User: The target is a metal-sensing transcriptional repressor from Alphaproteobacteria, or possibly one domain of it: MDNGELADRFRRIEQQIGEIRERVQSGHSKADILVAVHAAREVLALFGSDVIGDGITEELATTAASEDPNTRSQRLEALLDLLPYVAF
The starting binder is a nanobody: QVKLQQSGGGLVQPGGSLRLSCAASESILSLAHWGWYRQAPGNQRELVATIFSNGITIYADSVKGRFTISRDNAKNTVYLQMNNLEPGDTAVYYCNLKAAEAGGAVYEYWGQGTQVTVSS

Predicted structure:
Amino acid sequence: MDNGELADRFRRIEQQIGEIRERVQSGHSKADILVAVHAAREVLALFGSDVIGDGITEELATTAASEDPNTRSQRLEALLDLLPYVAF
Amino acid sequence: QVKLQQSGGGLVQPGGSLRLSCAASESILSLAHWGWYRQAPGNQRELVATIFSNGITIYADSVKGRFTISRDNAKNTVYLQMNNLEPGDTAVYYCNLKAAEAGGAVYEYWGQGTQVTVSS
Repeated sequence: MDNGELADRFRRIEQQIGEIRERVQSGHSKADILVAVHAAREVLALFGSDVIGDGITEELATTAASEDPNTRSQRLEALLDLLPYVAF
Repeated sequence: QVKLQQSGGGLVQPGGSLRLSCAASESILSLAHWGWYRQAPGNQRELVATIFSNGITIYADSVKGRFTISRDNAKNTVYLQMNNLEPGDTAVYYCNLKAAEAGGAVYEYWGQGTQVTVSS
């Protein structure tokens, strides 16, 4: 992910946080505010999924180039075990 | 482009029930959440209920305990079960879908609206 792509992703995350702030400041209902909070959680989860995906790709390329098969399998399983915690 | 087609609605007496449906024209492969909103004449559109990809639901205080949002991912459809309807529930109901795509952009889609009228 280059610096331009990273800046765009953070801009979108910041927009979601700004939506929460605006709803609080404008006196929206608790339900409206919580919808904005969970919408922000979904955008963050997508970013976390991208980070995990990039890490898996890098680990596979590094593992294929430099390590024995047992070490590769252990590293891959460790990364895959993290997927449930990303909250897809 | 995703299109949302609503069905259900109509005229019921107070205490009655209705079920609204909203189907997306395509499968949504990204993280998405569905919502139901309503607008009575002369009022702003207001939240009724939301269901998120992880199953969390959020309801406006005015409908808690009477309305239930649910979804069928296989049919790309969201539902609103409305029980114990009151005259104050009279409005045009809109379904809403917000989908996050790769790259983090969020797209928002709205249904065409369905009239619900509760009168004695």
Where does it sit?

Model: Against the target's helices. With each chain numbered sequentially, not by an antibody scheme, CDR2 and nearby framework residues cover target A31, L34, V35 and H38. CDR1 lies by target E42, and CDR3 reaches toward target R12. All structures and binding changes here are computed, not measured.

User: The starting design is the first reference. Consider I58L/A105W. In CDR2, I58 rests on target A31, L34, V35 and H38; in CDR3, A105 grazes target R12. True or false: variant and reference are predicted to bind about equally?

Model: False; predicted binding is far worse, and no reliable pose emerges. Leucine branches farther from the backbone and may fit that patch poorly, or the tryptophan may be too bulky.

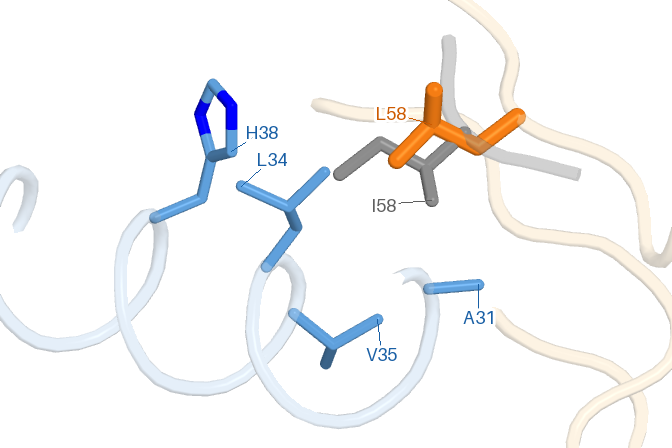
I58L beside target A31, L34, V35 and H38, with the old side chain gray, the new one orange and target residues blue. Here and below, any dashes link polar atoms that lie close in one sampled model; the text goes by what most predictions agree on, which may be fewer bonds.

User: Does N54R/I58F leave binding intact? It alters I58 again, along with CDR2's N54, which brushes target R41.

Model: No, modelled binding is severely impaired, with no dependable pose. The arginine might repel target R41, and phenylalanine might crowd the patch that isoleucine fits.

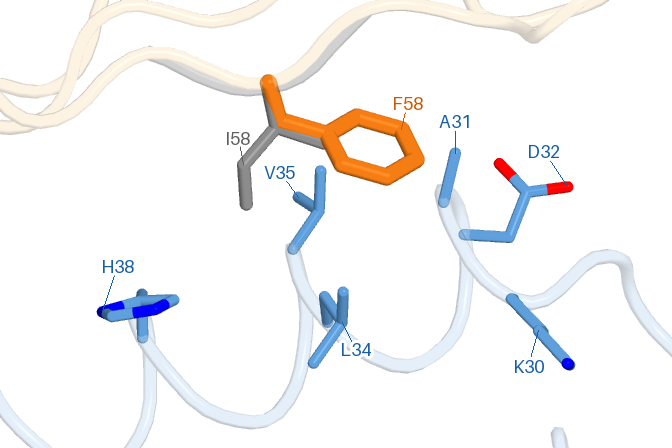
I58F, laid onto the reference pose, near target A31, L34, V35 and H38.

User: What follows from N54I/G104R? Besides N54, it replaces CDR3's G104, which lightly touches target R9, R12 and L46.

Model: Decline, predicted to be large. No trustworthy pose shows why, though adding positive charge beside target arginines is plausibly unfavorable.

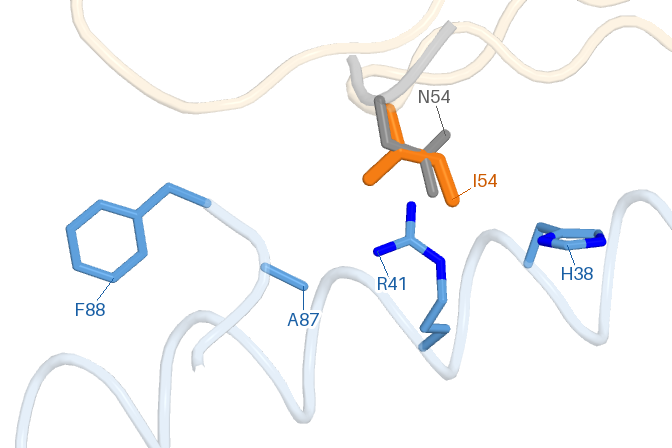
N54I near target H38, R41, A87 and F88.

User: In L31I/F52L, CDR1's L31 starts against target E42, A45, L46 and F88, and CDR2's F52 against target V35, H38 and E42. Is it true that binding stays about level?

Model: No, it is predicted to be far weaker, and the pose is uncertain. Both changes stay hydrophobic, which suggests a problem of shape, but neither can be singled out.

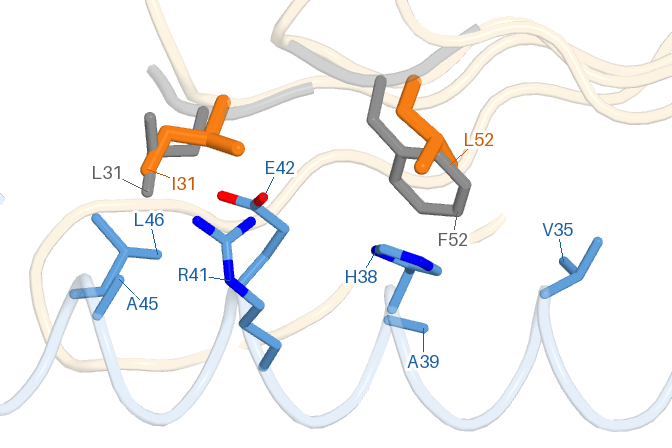
L31I/F52L with target V35, H38, E42, A45 and L46.

User: Does binding survive F52S/A100S? It removes that same ring, and CDR3's A100 only just reaches target L46.

Model: No, computed binding falls steeply, without a settled pose. A small, polar serine probably cannot cover target V35 and H38 as phenylalanine does, though A100S may contribute.

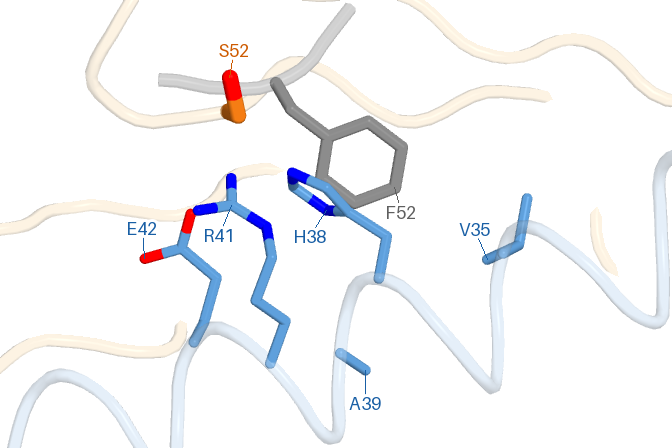
F52S beside target V35, H38 and E42.

User: Give a verdict on A100L/G103D, both in CDR3. A100 skims target L46, and the backbone of G103 hydrogen-bonds to target R12.

Model: Improvement, in the prediction, so this becomes the reference. L100 nestles against target E42, V43 and L46, and D103 makes backbone hydrogen bonds to target R9 and R12, while binder L31 leaves target A45. Leucine likely fills space that alanine leaves open, and aspartate suits the positive surroundings; either or both could be responsible.

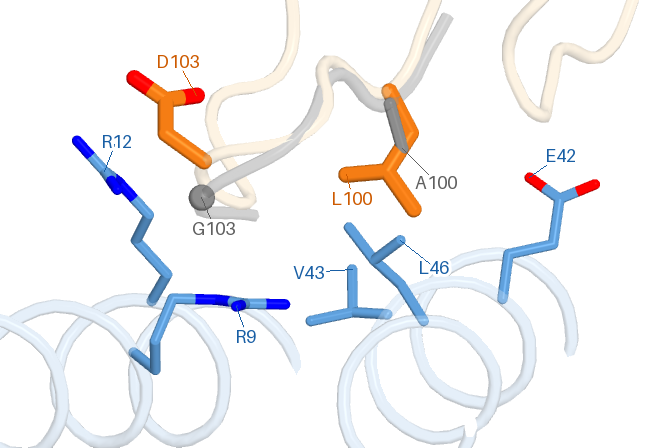
A100L/G103D with target R9, R12, E42, V43 and L46.

User: F52L/I58L changes the CDR2 residues covering target A31, L34, V35, H38 and E42. Claim: it matches the new reference. True or false?

Model: False; it is expected to bind worse. L52 retains only target H38, L58 merely grazes target A31 and L34, and binder I56 loses target H38. Binder Y37 gains a hydrogen bond to target D32 and binder V106 meets target Q16, apparently too little to offset the looser packing.

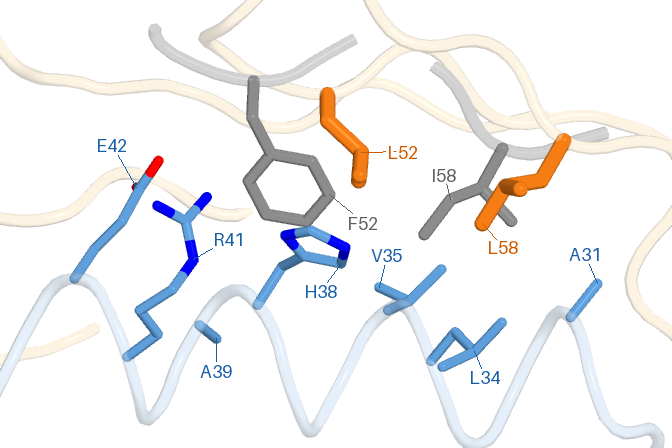
F52L/I58L against target A31, L34, V35, H38 and E42.

User: Does F52L/A102R preserve binding? F52 covers target V35, H38 and E42, and CDR3's A102 sits at the fringe of target R9, L46 and D50.

Model: Yes, predicted binding is essentially untouched, and the reference stays. L52 keeps only target H38, and R102 remains peripheral. Gains elsewhere, including binder Y37 with target D32, may balance losses such as binder L100 with target V43.

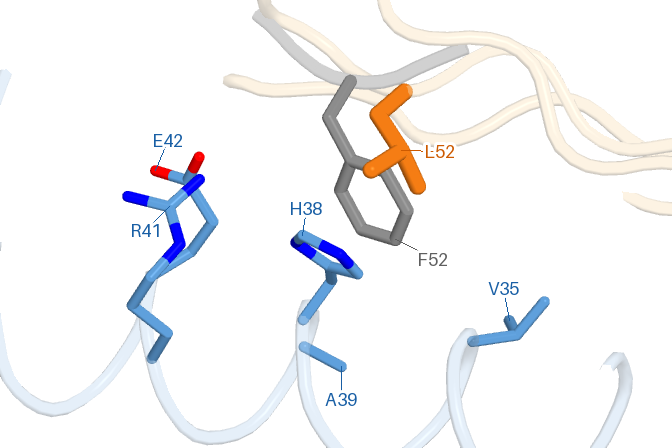
F52L near target V35, H38 and E42.

User: A verdict on I56R/I58V? In CDR2, I56 leans on target H38, next to I58 on its mostly nonpolar patch.

Model: Decline, a steep one as modelled, with no clear pose. Valine may be too short for the patch, though the arginine's share is unknown.

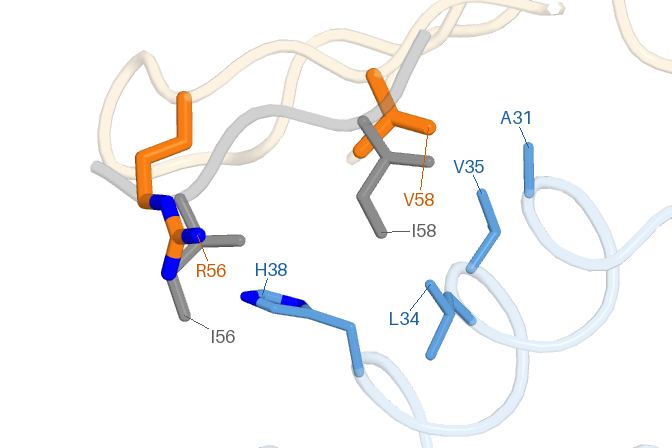
I56R/I58V with target A31, L34, V35 and H38.

User: In D103P/V106T, D103 has backbone hydrogen bonds to target R9 and R12, and V106, also in CDR3, brushes target Q16. About equal to the reference, true or false?

Model: True, as predicted binding goes, and neither change is kept. P103 lies against target R9, and T106 grazes target R12. New backbone hydrogen bonds from binder E101 and A105 to target R12 may replace those lost.

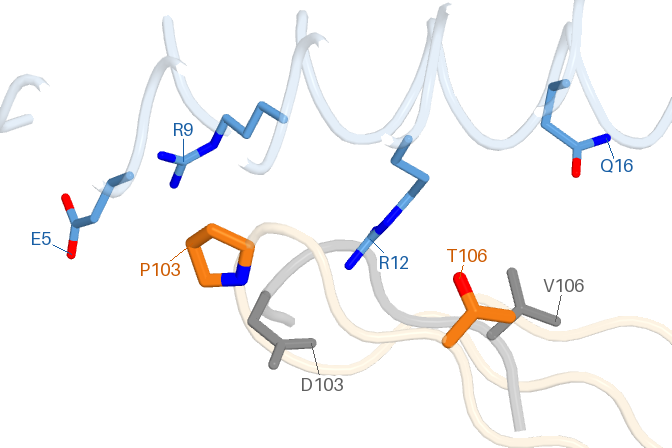
D103P/V106T near target R9, R12 and Q16.

User: Does binding hold with F52N/G104S? F52 sits on target V35, H38 and E42, while G104 skirts target R9, R12 and L46.

Model: No, it is predicted to drop sharply, leaving no credible pose. As with serine, a polar residue at binder position 52 may sacrifice hydrophobic packing; losing glycine could also strain CDR3.

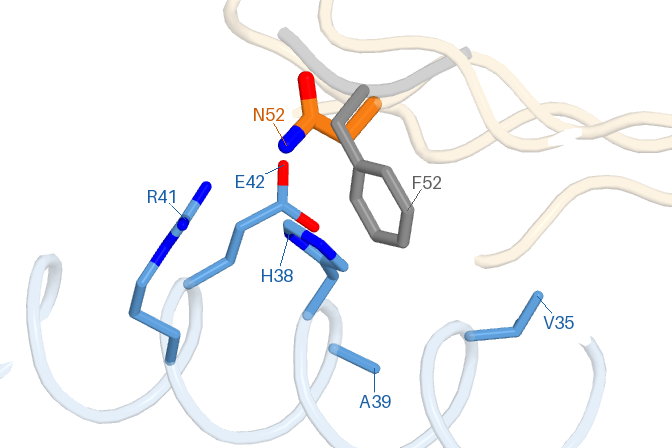
F52N beside target V35, H38 and E42.

User: Sum up the effect of F52L/I56R. Both original residues press on target H38.

Model: None, or nearly none, is predicted, and the reference stands. L52 holds target H38, while R56 finds no lasting partner. Binder L100 loses target V43 and L46, but binder H33, Y37 and V106 gain contacts that may compensate. Tolerance of I56R here hints that I58V is the costlier half of I56R/I58V.

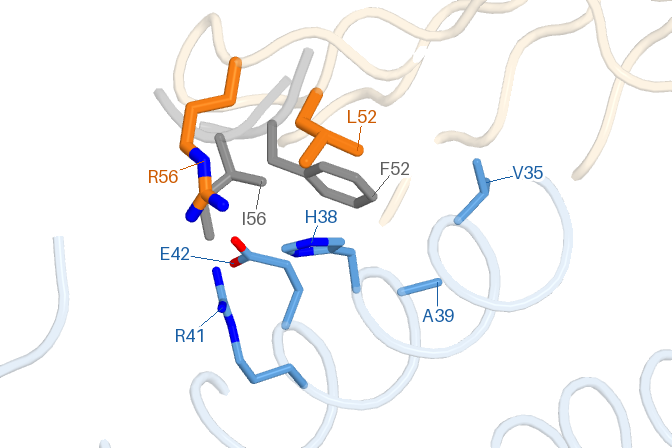
F52L/I56R with target V35, H38 and E42.

User: For A32I/A102R, CDR1's A32 scarcely reaches target E42, and A102 is close to target R9, L46 and D50. True or false: binding is about the same?

Model: False; the variant is predicted to bind better and becomes the reference. The pose shifts, I32 settles on target A39, and R102 forms a salt bridge with target D50. Binder Y37 engages target D32, while binder H33 trades target A39 and E42 for V35. Since A102R makes no such bridge alongside F52L, the bridge may depend on the shifted pose.

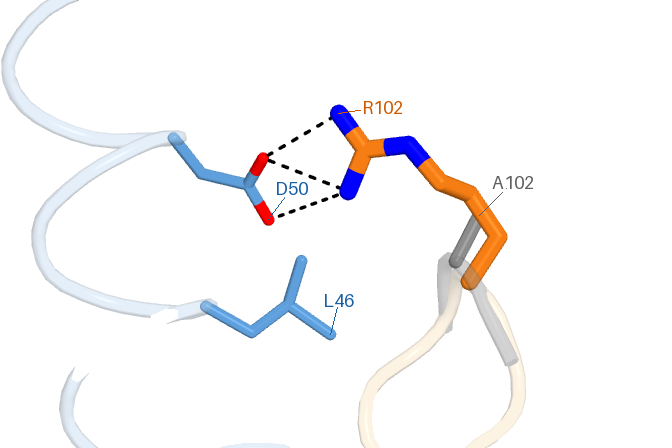
A102R beside target L46 and D50.

User: Does D103P/G104P leave binding intact? D103 now adds a salt bridge with target R12 to its backbone bonds, and G104 lightly contacts target R9, R12, V43 and L46.

Model: No, computed binding is far poorer, and the pose is unresolved. D103P is tolerated in the earlier pairing, so the cause may be the now valuable salt bridge, the second proline stiffening the loop, or both.

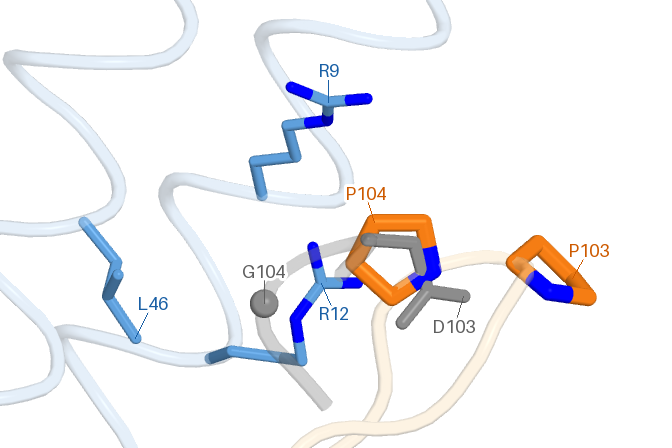
D103P/G104P near target R9, R12 and L46.

User: And a verdict on D103N/G104L, starting from those same contacts?

Model: Decline, by prediction. L104 fits against target R9, R12, I13, V43, L46 and F47, yet N103 keeps only a backbone bond to target R12. Its salt bridge goes, as does one between binder K98 and target E19. Extra packing seemingly fails to repay the lost charge pairs.

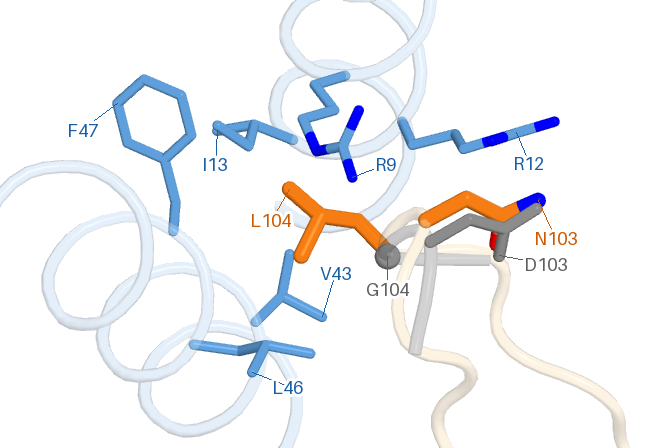
D103N/G104L among target R9, R12, I13, V43, L46 and F47.

User: L100V/D103G replaces the leucine on target E42, V43 and L46 and the aspartate paired with target R12. Claim: binding is comparable. True?

Model: False; modelled binding is far worse. V100 reaches only target L46, G103 hardly touches the target arginines, and binder R102 loses its bridge to target D50. The loop probably loses hydrophobic and electrostatic anchors together.

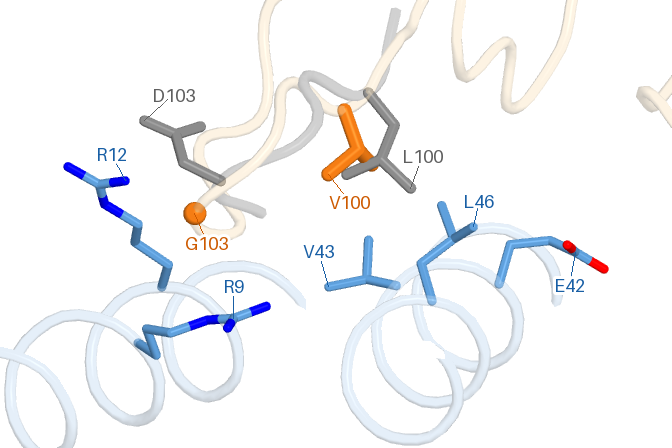
L100V/D103G with target R9, R12, E42, V43 and L46.

User: Is binding preserved by H33N/A99I? CDR1's H33 rests on target V35, and CDR3's A99 has no consistent target contact.

Model: Yes, and it is predicted to improve, making this the reference. N33 only grazes target V35, I99 has no steady partner either, and binder K98 loses its bridge to target E19. The contacts do not explain the gain.

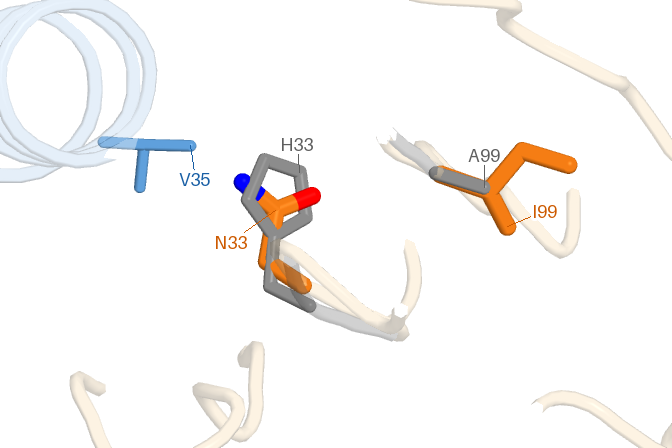
H33N/A99I near target V35, with the old binder laid onto the new pose.

User: What verdict fits F52H/L100M? F52 now covers target V35 and H38, and L100 still meets target E42, V43 and L46.

Model: Decline, a large one in the prediction, with no convincing pose. Histidine is more polar than phenylalanine and methionine more flexible than leucine, so either could weaken a hydrophobic anchor.

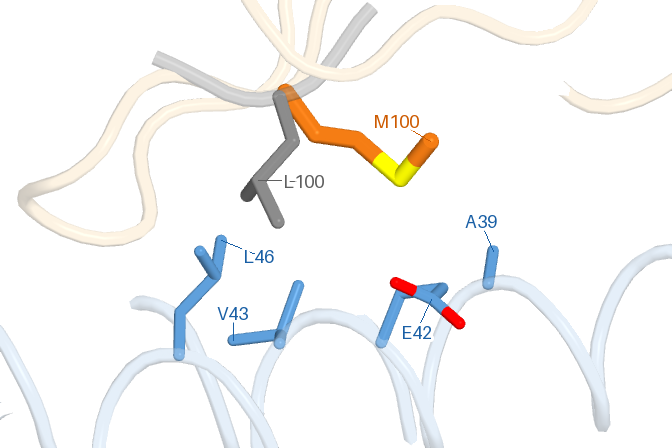
L100M beside target A39, E42, V43 and L46.

User: L100Y/A105W replaces that same leucine and A105, which now lies against target R12. True or false: it binds about as well as the reference?

Model: False; expected binding is far weaker, and no firm pose is found. The large rings may not fit, although their separate effects are unknown.

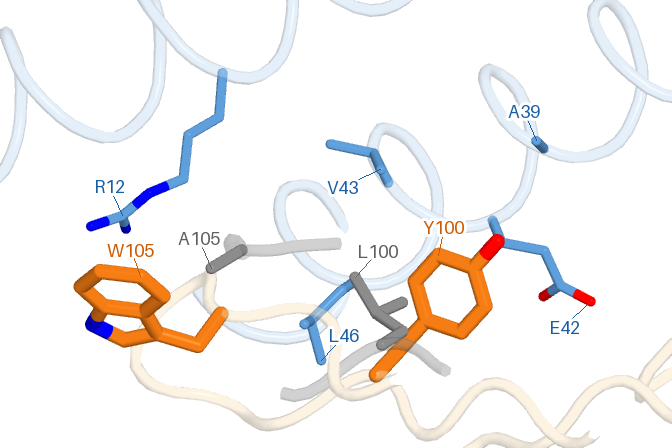
L100Y/A105W with target R12, A39, E42, V43 and L46.

User: Which design comes out best overall?

Model: The one carrying A32I/H33N/A99I/A100L/A102R/G103D: QVKLQQSGGGLVQPGGSLRLSCAASESILSLINWGWYRQAPGNQRELVATIFSNGITIYADSVKGRFTISRDNAKNTVYLQMNNLEPGDTAVYYCNLKILERDGAVYEYWGQGTQVTVSS
It is predicted to bind far better than the start, with moderate confidence in its modelled interface.

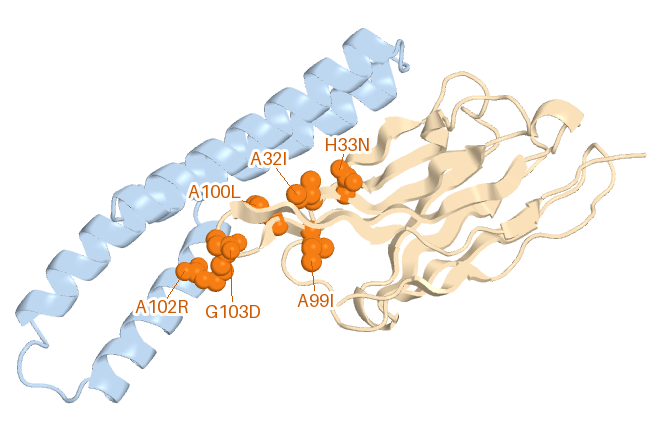
The final complex, with the target pale blue, the binder pale orange and side chains that differ from the start as orange spheres.

User: What does this target want from a binder?

Model: The predictions favor well-fitted hydrophobic side chains along the target's helix: binder I58 on target A31 and L34, F52 on target V35 and H38, I32 on target A39 and E42, and L100 on target E42, V43 and L46. Framework L47 and T50 add packing, and Y37 hydrogen-bonds to target D32.

They also favor an acidic residue at binder 103, facing target R9 and R12. Arginine at binder 102 can pair with target D50, though that bridge is not among the final design's main contacts. Binder N33 and I99 are favored together, for unclear reasons.

Because changes come in pairs, the warnings are tentative. On the binder, the predictions disfavor replacing I58 or G104, putting tryptophan at 105, swapping L100 for valine, methionine or tyrosine, and placing a polar residue at 52, where leucine is only sometimes tolerated.